Substitutions in a minibinder against a DUF2267 domain-containing protein

The target is a DUF2267 domain-containing protein from Alphaproteobacteria.

Target sequence: MYLSHDLNNALQSTHNWISDLMWRLRWHDRERVYEALTATLHALRDSLDGDEAVYIGAQLPALLRGFYYEGWHPSRRAIARNRNSFLDRIHYGVHRDPAVDPEEVARSVIAQLADRLSAAEIEEAKAATPRVLHYLWPASDRRCLHERIHEATAGEEKRKAAPVLTSGLAASSSKV

Starting minibinder sequence: MRRRRRRRRRRLLERNLRLFGYDDPDAVREEELVRRFLDAAAEFIEQAPPGRRDRLRRRVARGARDFARVIMAFIRALR

Every structure and change in binding described here is a computer prediction, and none has been measured.

Problem: In the binder's first helix, F20 rests against target L7. Is the F20Y variant predicted to bind worse than the starting design, our first reference?

Solution: Yes, worse. The variant cannot be placed reliably on the target, so its contacts are unknown. Tyrosine's added hydroxyl may be unwelcome beside a nonpolar leucine. The reference stays.

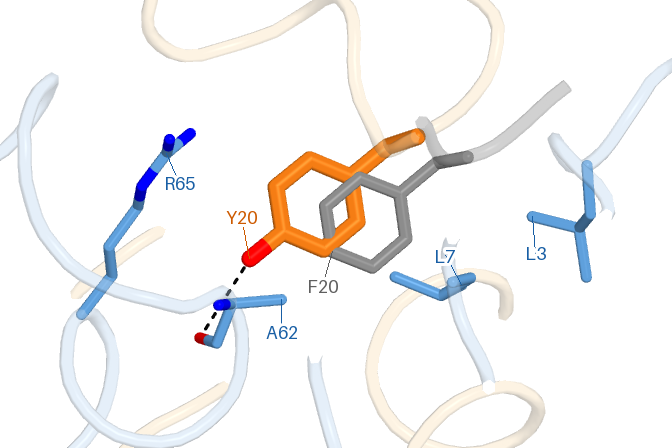
F20Y near target L3, L7, A62 and R65, with the old side chain gray, the new one orange and target residues blue. Only one of the repeated predictions is pictured each time, with dashes for its possible hydrogen bonds; the discussion ignores those that don't recur across predictions.

Problem: Binder A40, in the second helix, touches target L7. In the third helix, R52 forms a salt bridge with target E31, and R55 has no lasting partner. Give a verdict on A40L, R52E and R55Y together: is predicted binding tighter, looser or the same?

Solution: Much tighter, and this variant becomes the reference. Binder L40 reaches target L7, L11 and A62. Binder E52 pairs with target R30, and binder Y55 lies against target E31, Y34 and E35. A better-filled hydrophobic patch, a new charge pair and a broad aromatic contact could all help, but this variant cannot separate them.

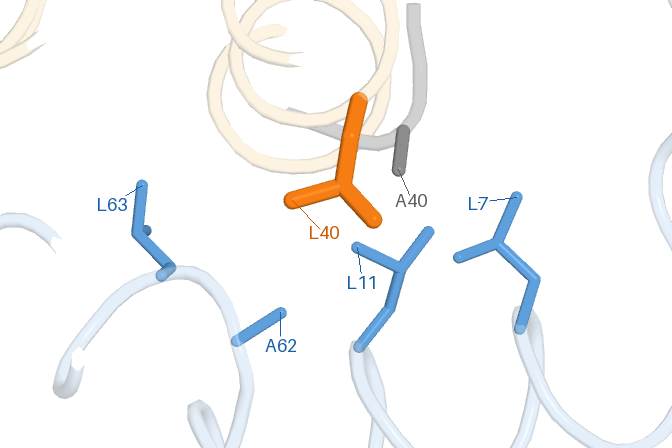
A40L among target L7, L11, A62 and L63.

Problem: Binder E52 now holds a salt bridge to target R30. Pick the word for the E52Q variant's predicted binding: stronger or weaker?

Solution: Weaker, by a large margin. Glutamine still touches target R30, but the salt bridge is gone. Since the two side chains are nearly the same shape, the negative charge is probably what matters. E52 stays.

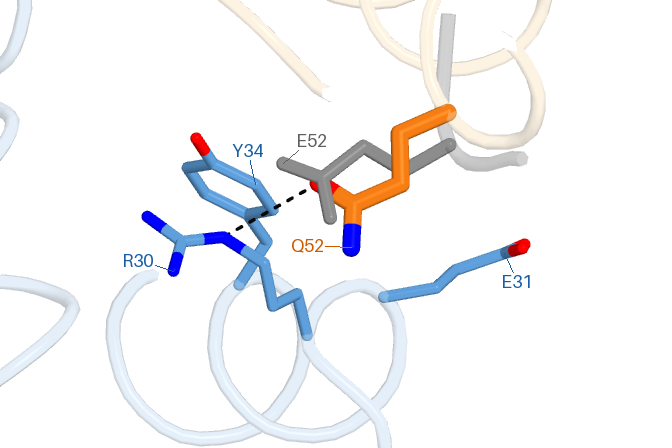
E52Q beside target R30, E31 and Y34.

Problem: Binder R58, in the third helix, only grazes target E31. Can I order R58Y without expecting to lose binding?

Solution: No, binding is predicted to drop. The tyrosine finds no regular partner, and farther along the helix binder F67, I71 and F74 lose contact with target G66, Y69 and W72, respectively. A positive charge near target E31 may help even without close contact. R58 stays.

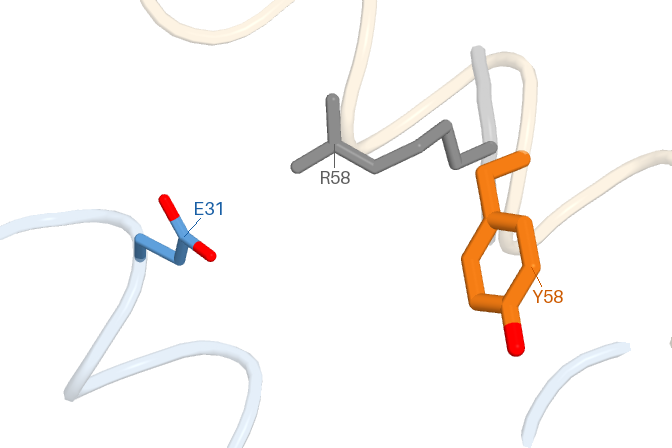
R58Y near target E31.

Problem: Binder Q47, in the second helix, hydrogen-bonds to target H15. In the third helix, G63 brushes target E70, and F74 sits against target V54, Y69, W72 and P74. Should I worry that Q47V, G63Y and F74L together might wreck predicted binding?

Solution: Yes, it is predicted to worsen sharply. Binder Y63 gains contact with target F67 and E70, but V47 cannot make the hydrogen bond, and L74 keeps only target V54. The lost polar bond and the lost aromatic ring are both plausible causes, and crowding by the tyrosine is not ruled out. None is kept.

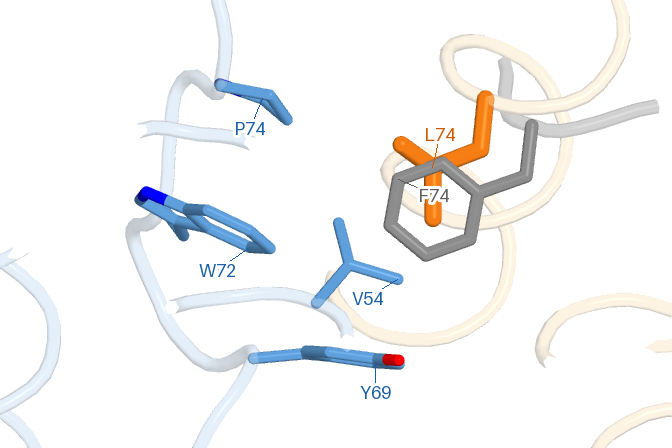
F74L with target V54, Y69, W72 and P74.

Problem: Binder R15, in the first helix, makes only glancing contact with target Q59. What is the predicted effect of R15Y on binding?

Solution: Negative. The tyrosine touches target S174 and K175 and hydrogen-bonds to the S174 backbone, while binder R69 and F74 lose their hold on target W72. The new partners lie at the very end of the target chain, which may be too mobile to offer a useful grip. The reference is unchanged.

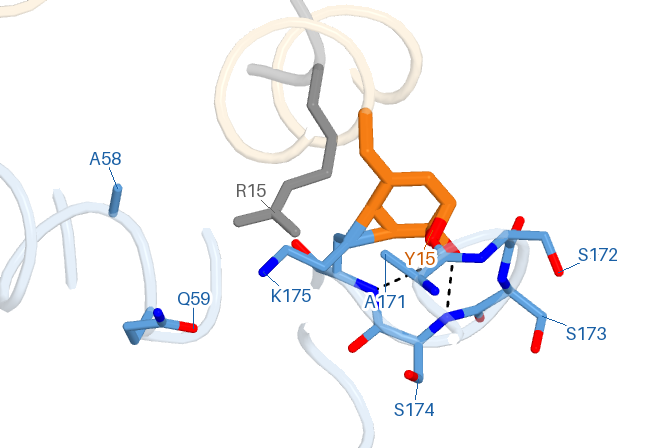
R15Y near target A58, Q59 and the stretch from A171 to K175.

Problem: Binder R5, in the first helix, skims target D51, and A41, in the second, skims target L63. Binder L56, in the third, leans on target Y34. Is the variant with R5N, A41Y and L56D predicted to bind worse than the reference?

Solution: Yes, far worse, and no dependable bound arrangement emerges. Aspartate puts a charge where a hydrophobic contact was, and tyrosine may not fit in an alanine's space, but neither idea can be checked here. The variant is set aside.

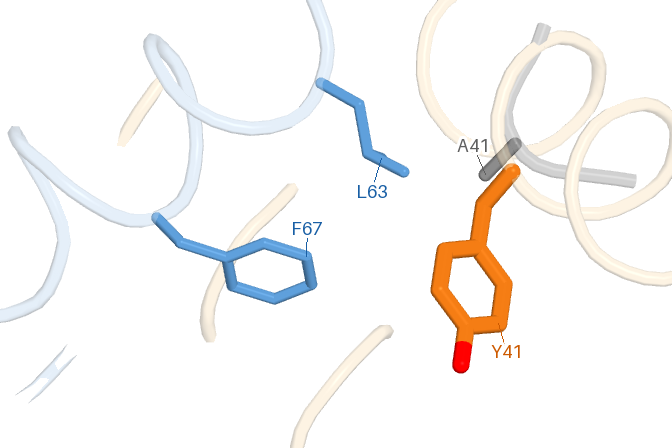
A41Y near target L63 and F67.

Problem: Again, binder R5 is at the fringe of target D51, Q47 hydrogen-bonds to target H15, and L56 leans on target Y34. What is the verdict on R5L, Q47A and L56A: tighter, looser or the same predicted binding?

Solution: Much looser. Binder L5 remains marginal, and neither alanine holds on to the target. Shortening these side chains removes a hydrogen bond and a hydrophobic contact at once, and either could account for the drop. The reference stands.

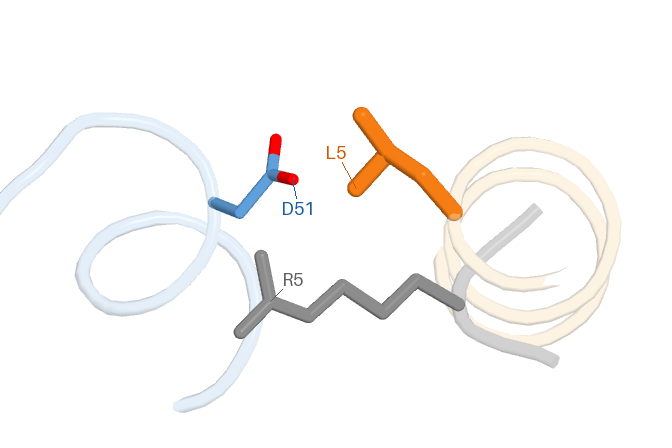
R5L near target D51.

Problem: Besides R5 near target D51, the binder has N16 in its first helix, hydrogen-bonded to target R65, and R69 in its third, hydrogen-bonded to the backbone of target W72. Is predicted binding stronger or weaker with R5N, N16W and R69H?

Solution: Much weaker. Binder N5 just brushes target Y55, W16 lies against target A58 without the bond to R65, and H69 loses touch with the target. The tryptophan's bulk seems not to make up for the missing hydrogen bonds, though the blame cannot be divided. These substitutions are dropped.

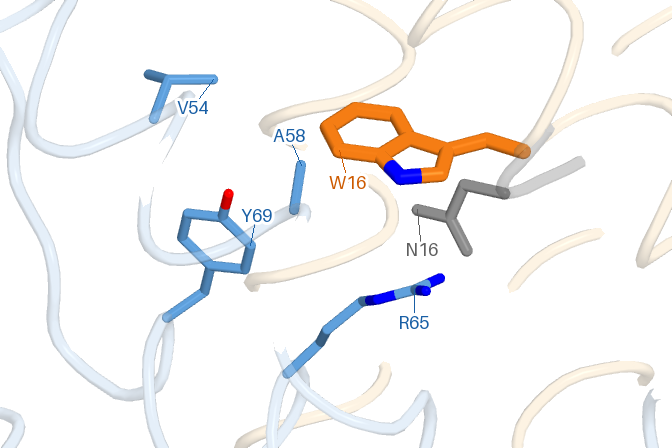
N16W among target V54, A58, R65 and Y69.

Problem: In the loop between the binder's second and third helices, A48 grazes target H15 and P49 rests on target R30. Binder R69 bonds to the target W72 backbone. Can I order A48F, P49R and R69Q together and expect binding to hold?

Solution: No, the prediction is that it falls. Binder F48 settles against target R30, E31 and Y34, but R49 and Q69 have no stable partners, and binder E52 loses its salt bridge to target R30. The rebuilt loop may disturb that pair, although R69Q could also contribute. The reference stays.

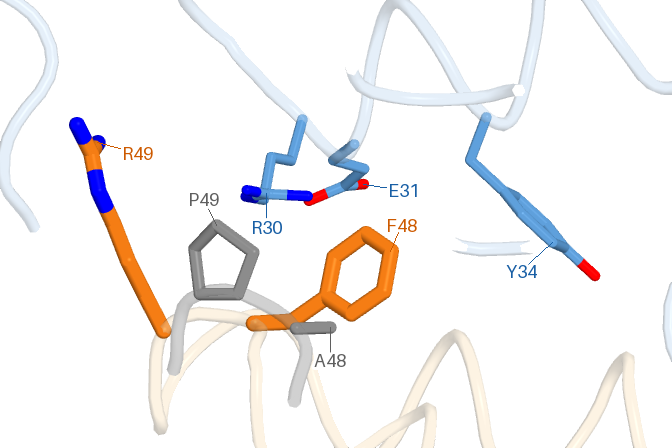
A48F and P49R near target R30, E31 and Y34, with the old binder laid onto the new pose.

Problem: Binder L40 nestles among target L7, L11 and A62. Should I worry about what L40A, a return to the starting residue, does to predicted binding?

Solution: Yes, a large loss is predicted. Alanine reaches only target L7. This single reversal shows that the leucine matters in the reference, probably because it fills hydrophobic space that a methyl group leaves empty. L40 stays.

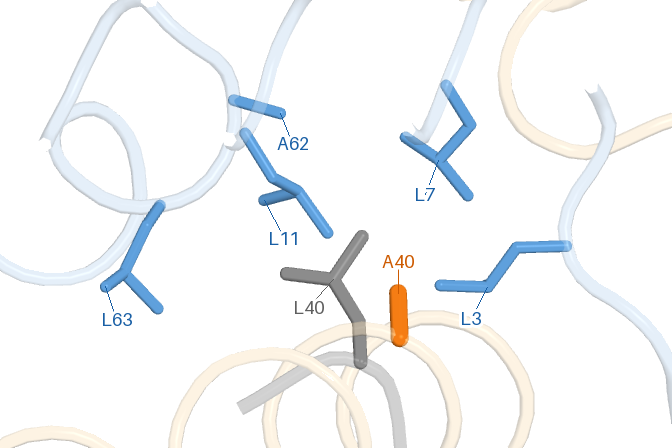
L40A with target L3, L7, L11, A62 and L63.

Problem: Binder E52 is paired with target R30. What, is the predicted effect of E52D on binding?

Solution: Neutral. The shorter aspartate keeps the salt bridge and also touches target Y34. Set beside E52Q, this suggests that charge counts for more than length here. With no clear gain, the reference keeps E52.

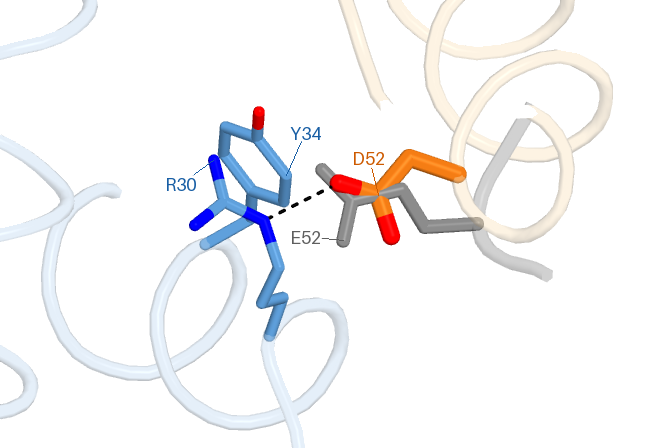
E52D beside target R30 and Y34.

Problem: Binder N16 lies against target R65 and hydrogen-bonds to it. Is the N16L variant predicted to bind worse than the reference?

Solution: Yes, far worse. Leucine touches target A58 and R65, but its side chain cannot hydrogen-bond. As it is close to asparagine in size, the position appears to need a polar group, which also fits the variant containing N16W. N16 stays.

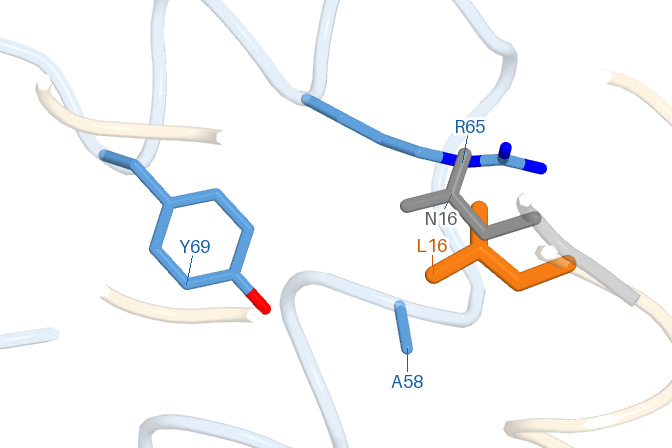
N16L near target A58, R65 and Y69.

Problem: Binder L40 contacts target L7, L11 and A62, and P49 contacts target R30. Binder D66, in the third helix, touches target E70 and hydrogen-bonds to the target G71 backbone. Give a verdict on L40M, P49L and D66N: is predicted binding tighter, looser or the same?

Solution: Much looser. Binder M40 keeps the leucine's partners and adds target L63, L49 still meets target R30, and N66 bonds instead to the backbone of target Y69 and W72. Binder R69 loses its own bond to W72. That rearrangement, or the loss of proline's stiffness in the loop, may be costly, but the contacts give no clear explanation. None is carried forward.

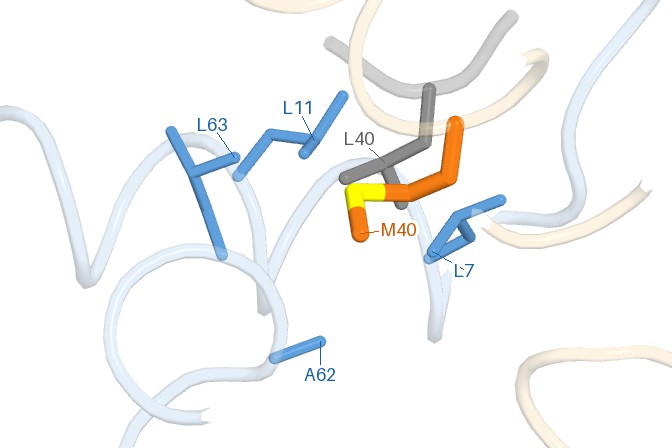
L40M among target L7, L11, A62 and L63.

Problem: Binder R15 is still just within reach of target Q59. Pick the word for the R15K variant's predicted binding: stronger or weaker?

Solution: Stronger, and this variant becomes the reference. The lysine has no consistent contact with the target, so the explanation is not direct. Nearby, binder R9 gains a salt bridge to target E52 and contact with target Y55, and binder L12 meets target Q59. Lysine, which keeps the charge that tyrosine lacked, may let the first helix settle better, though each of those contacts also appears in variants that do not improve.

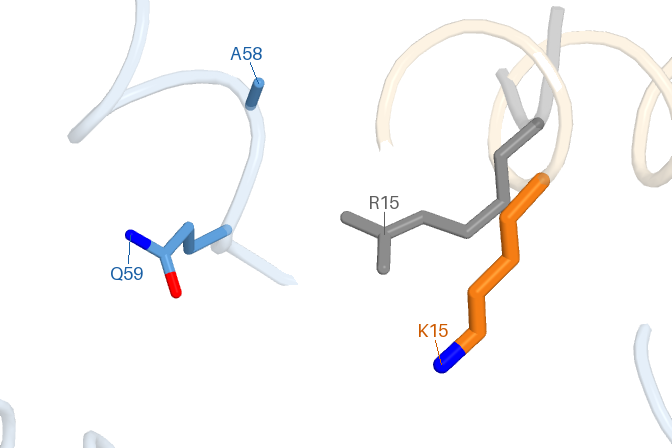
R15K near target A58 and Q59.

Problem: In this reference, binder L56 sits against target Y34 and F67. Can I order L56I without expecting to lose binding?

Solution: No, a steep drop is predicted. Isoleucine keeps target Y34 but loses target F67. The two side chains are equally large, so shape is the likely issue: isoleucine branches closer to the backbone and is also less suited to a helix. L56 stays.

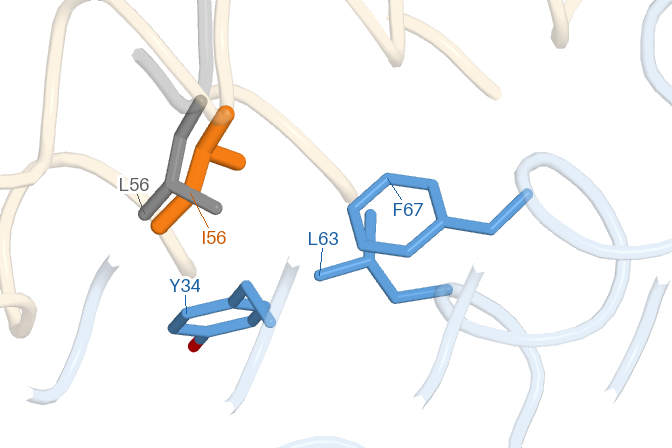
L56I with target Y34, L63 and F67.

The best design carries R15K, A40L, R52E and R55Y, and is predicted to bind far better than the start, with a confidently modelled interface.

Final sequence: MRRRRRRRRRRLLEKNLRLFGYDDPDAVREEELVRRFLDLAAEFIEQAPPGERDYLRRRVARGARDFARVIMAFIRALR

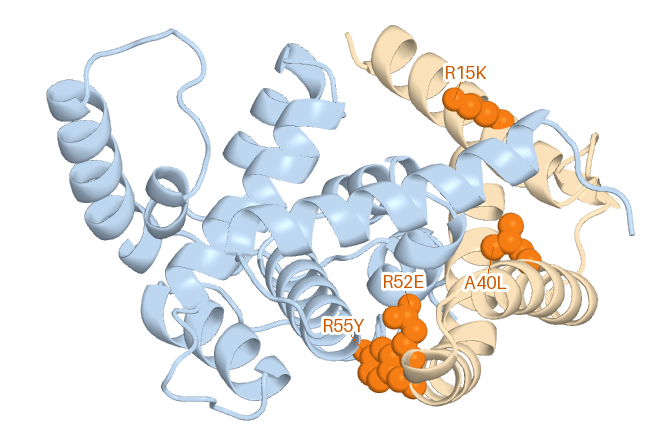
The final complex, with the target pale blue, the binder pale orange and the side chains that differ from the start as orange spheres.

The predictions favor a binder that fits the target's hydrophobic surface closely. Leucine at binder position 40 fills the patch formed by target L7, L11 and A62, and leucine at 56 meets target Y34 and F67. Binder L19, F37 and F44 extend this nonpolar contact in the model, though they are never varied.

Around that core, the predictions favor specific polar partners: an acid, glutamate or aspartate, at binder position 52 for target R30, and asparagine at 16 for target R65. Lysine is preferred at 15, for unclear reasons. Binder Y55 against target E31, Y34 and E35, Q47 at target H15, D66 and R69 along the backbone of target G71 and W72, and F74 by target V54 also belong to the favored interface, but they are only ever changed alongside other residues, so their separate worth is uncertain.

The predictions argue against shrinking L40, swapping L56 for its isomer, neutralizing position 52, making position 16 nonpolar, and putting tyrosine at 15, 20 or 58. On this target, a new contact seldom seems to repay the loss of a well-placed charge, hydrogen bond or snug fit.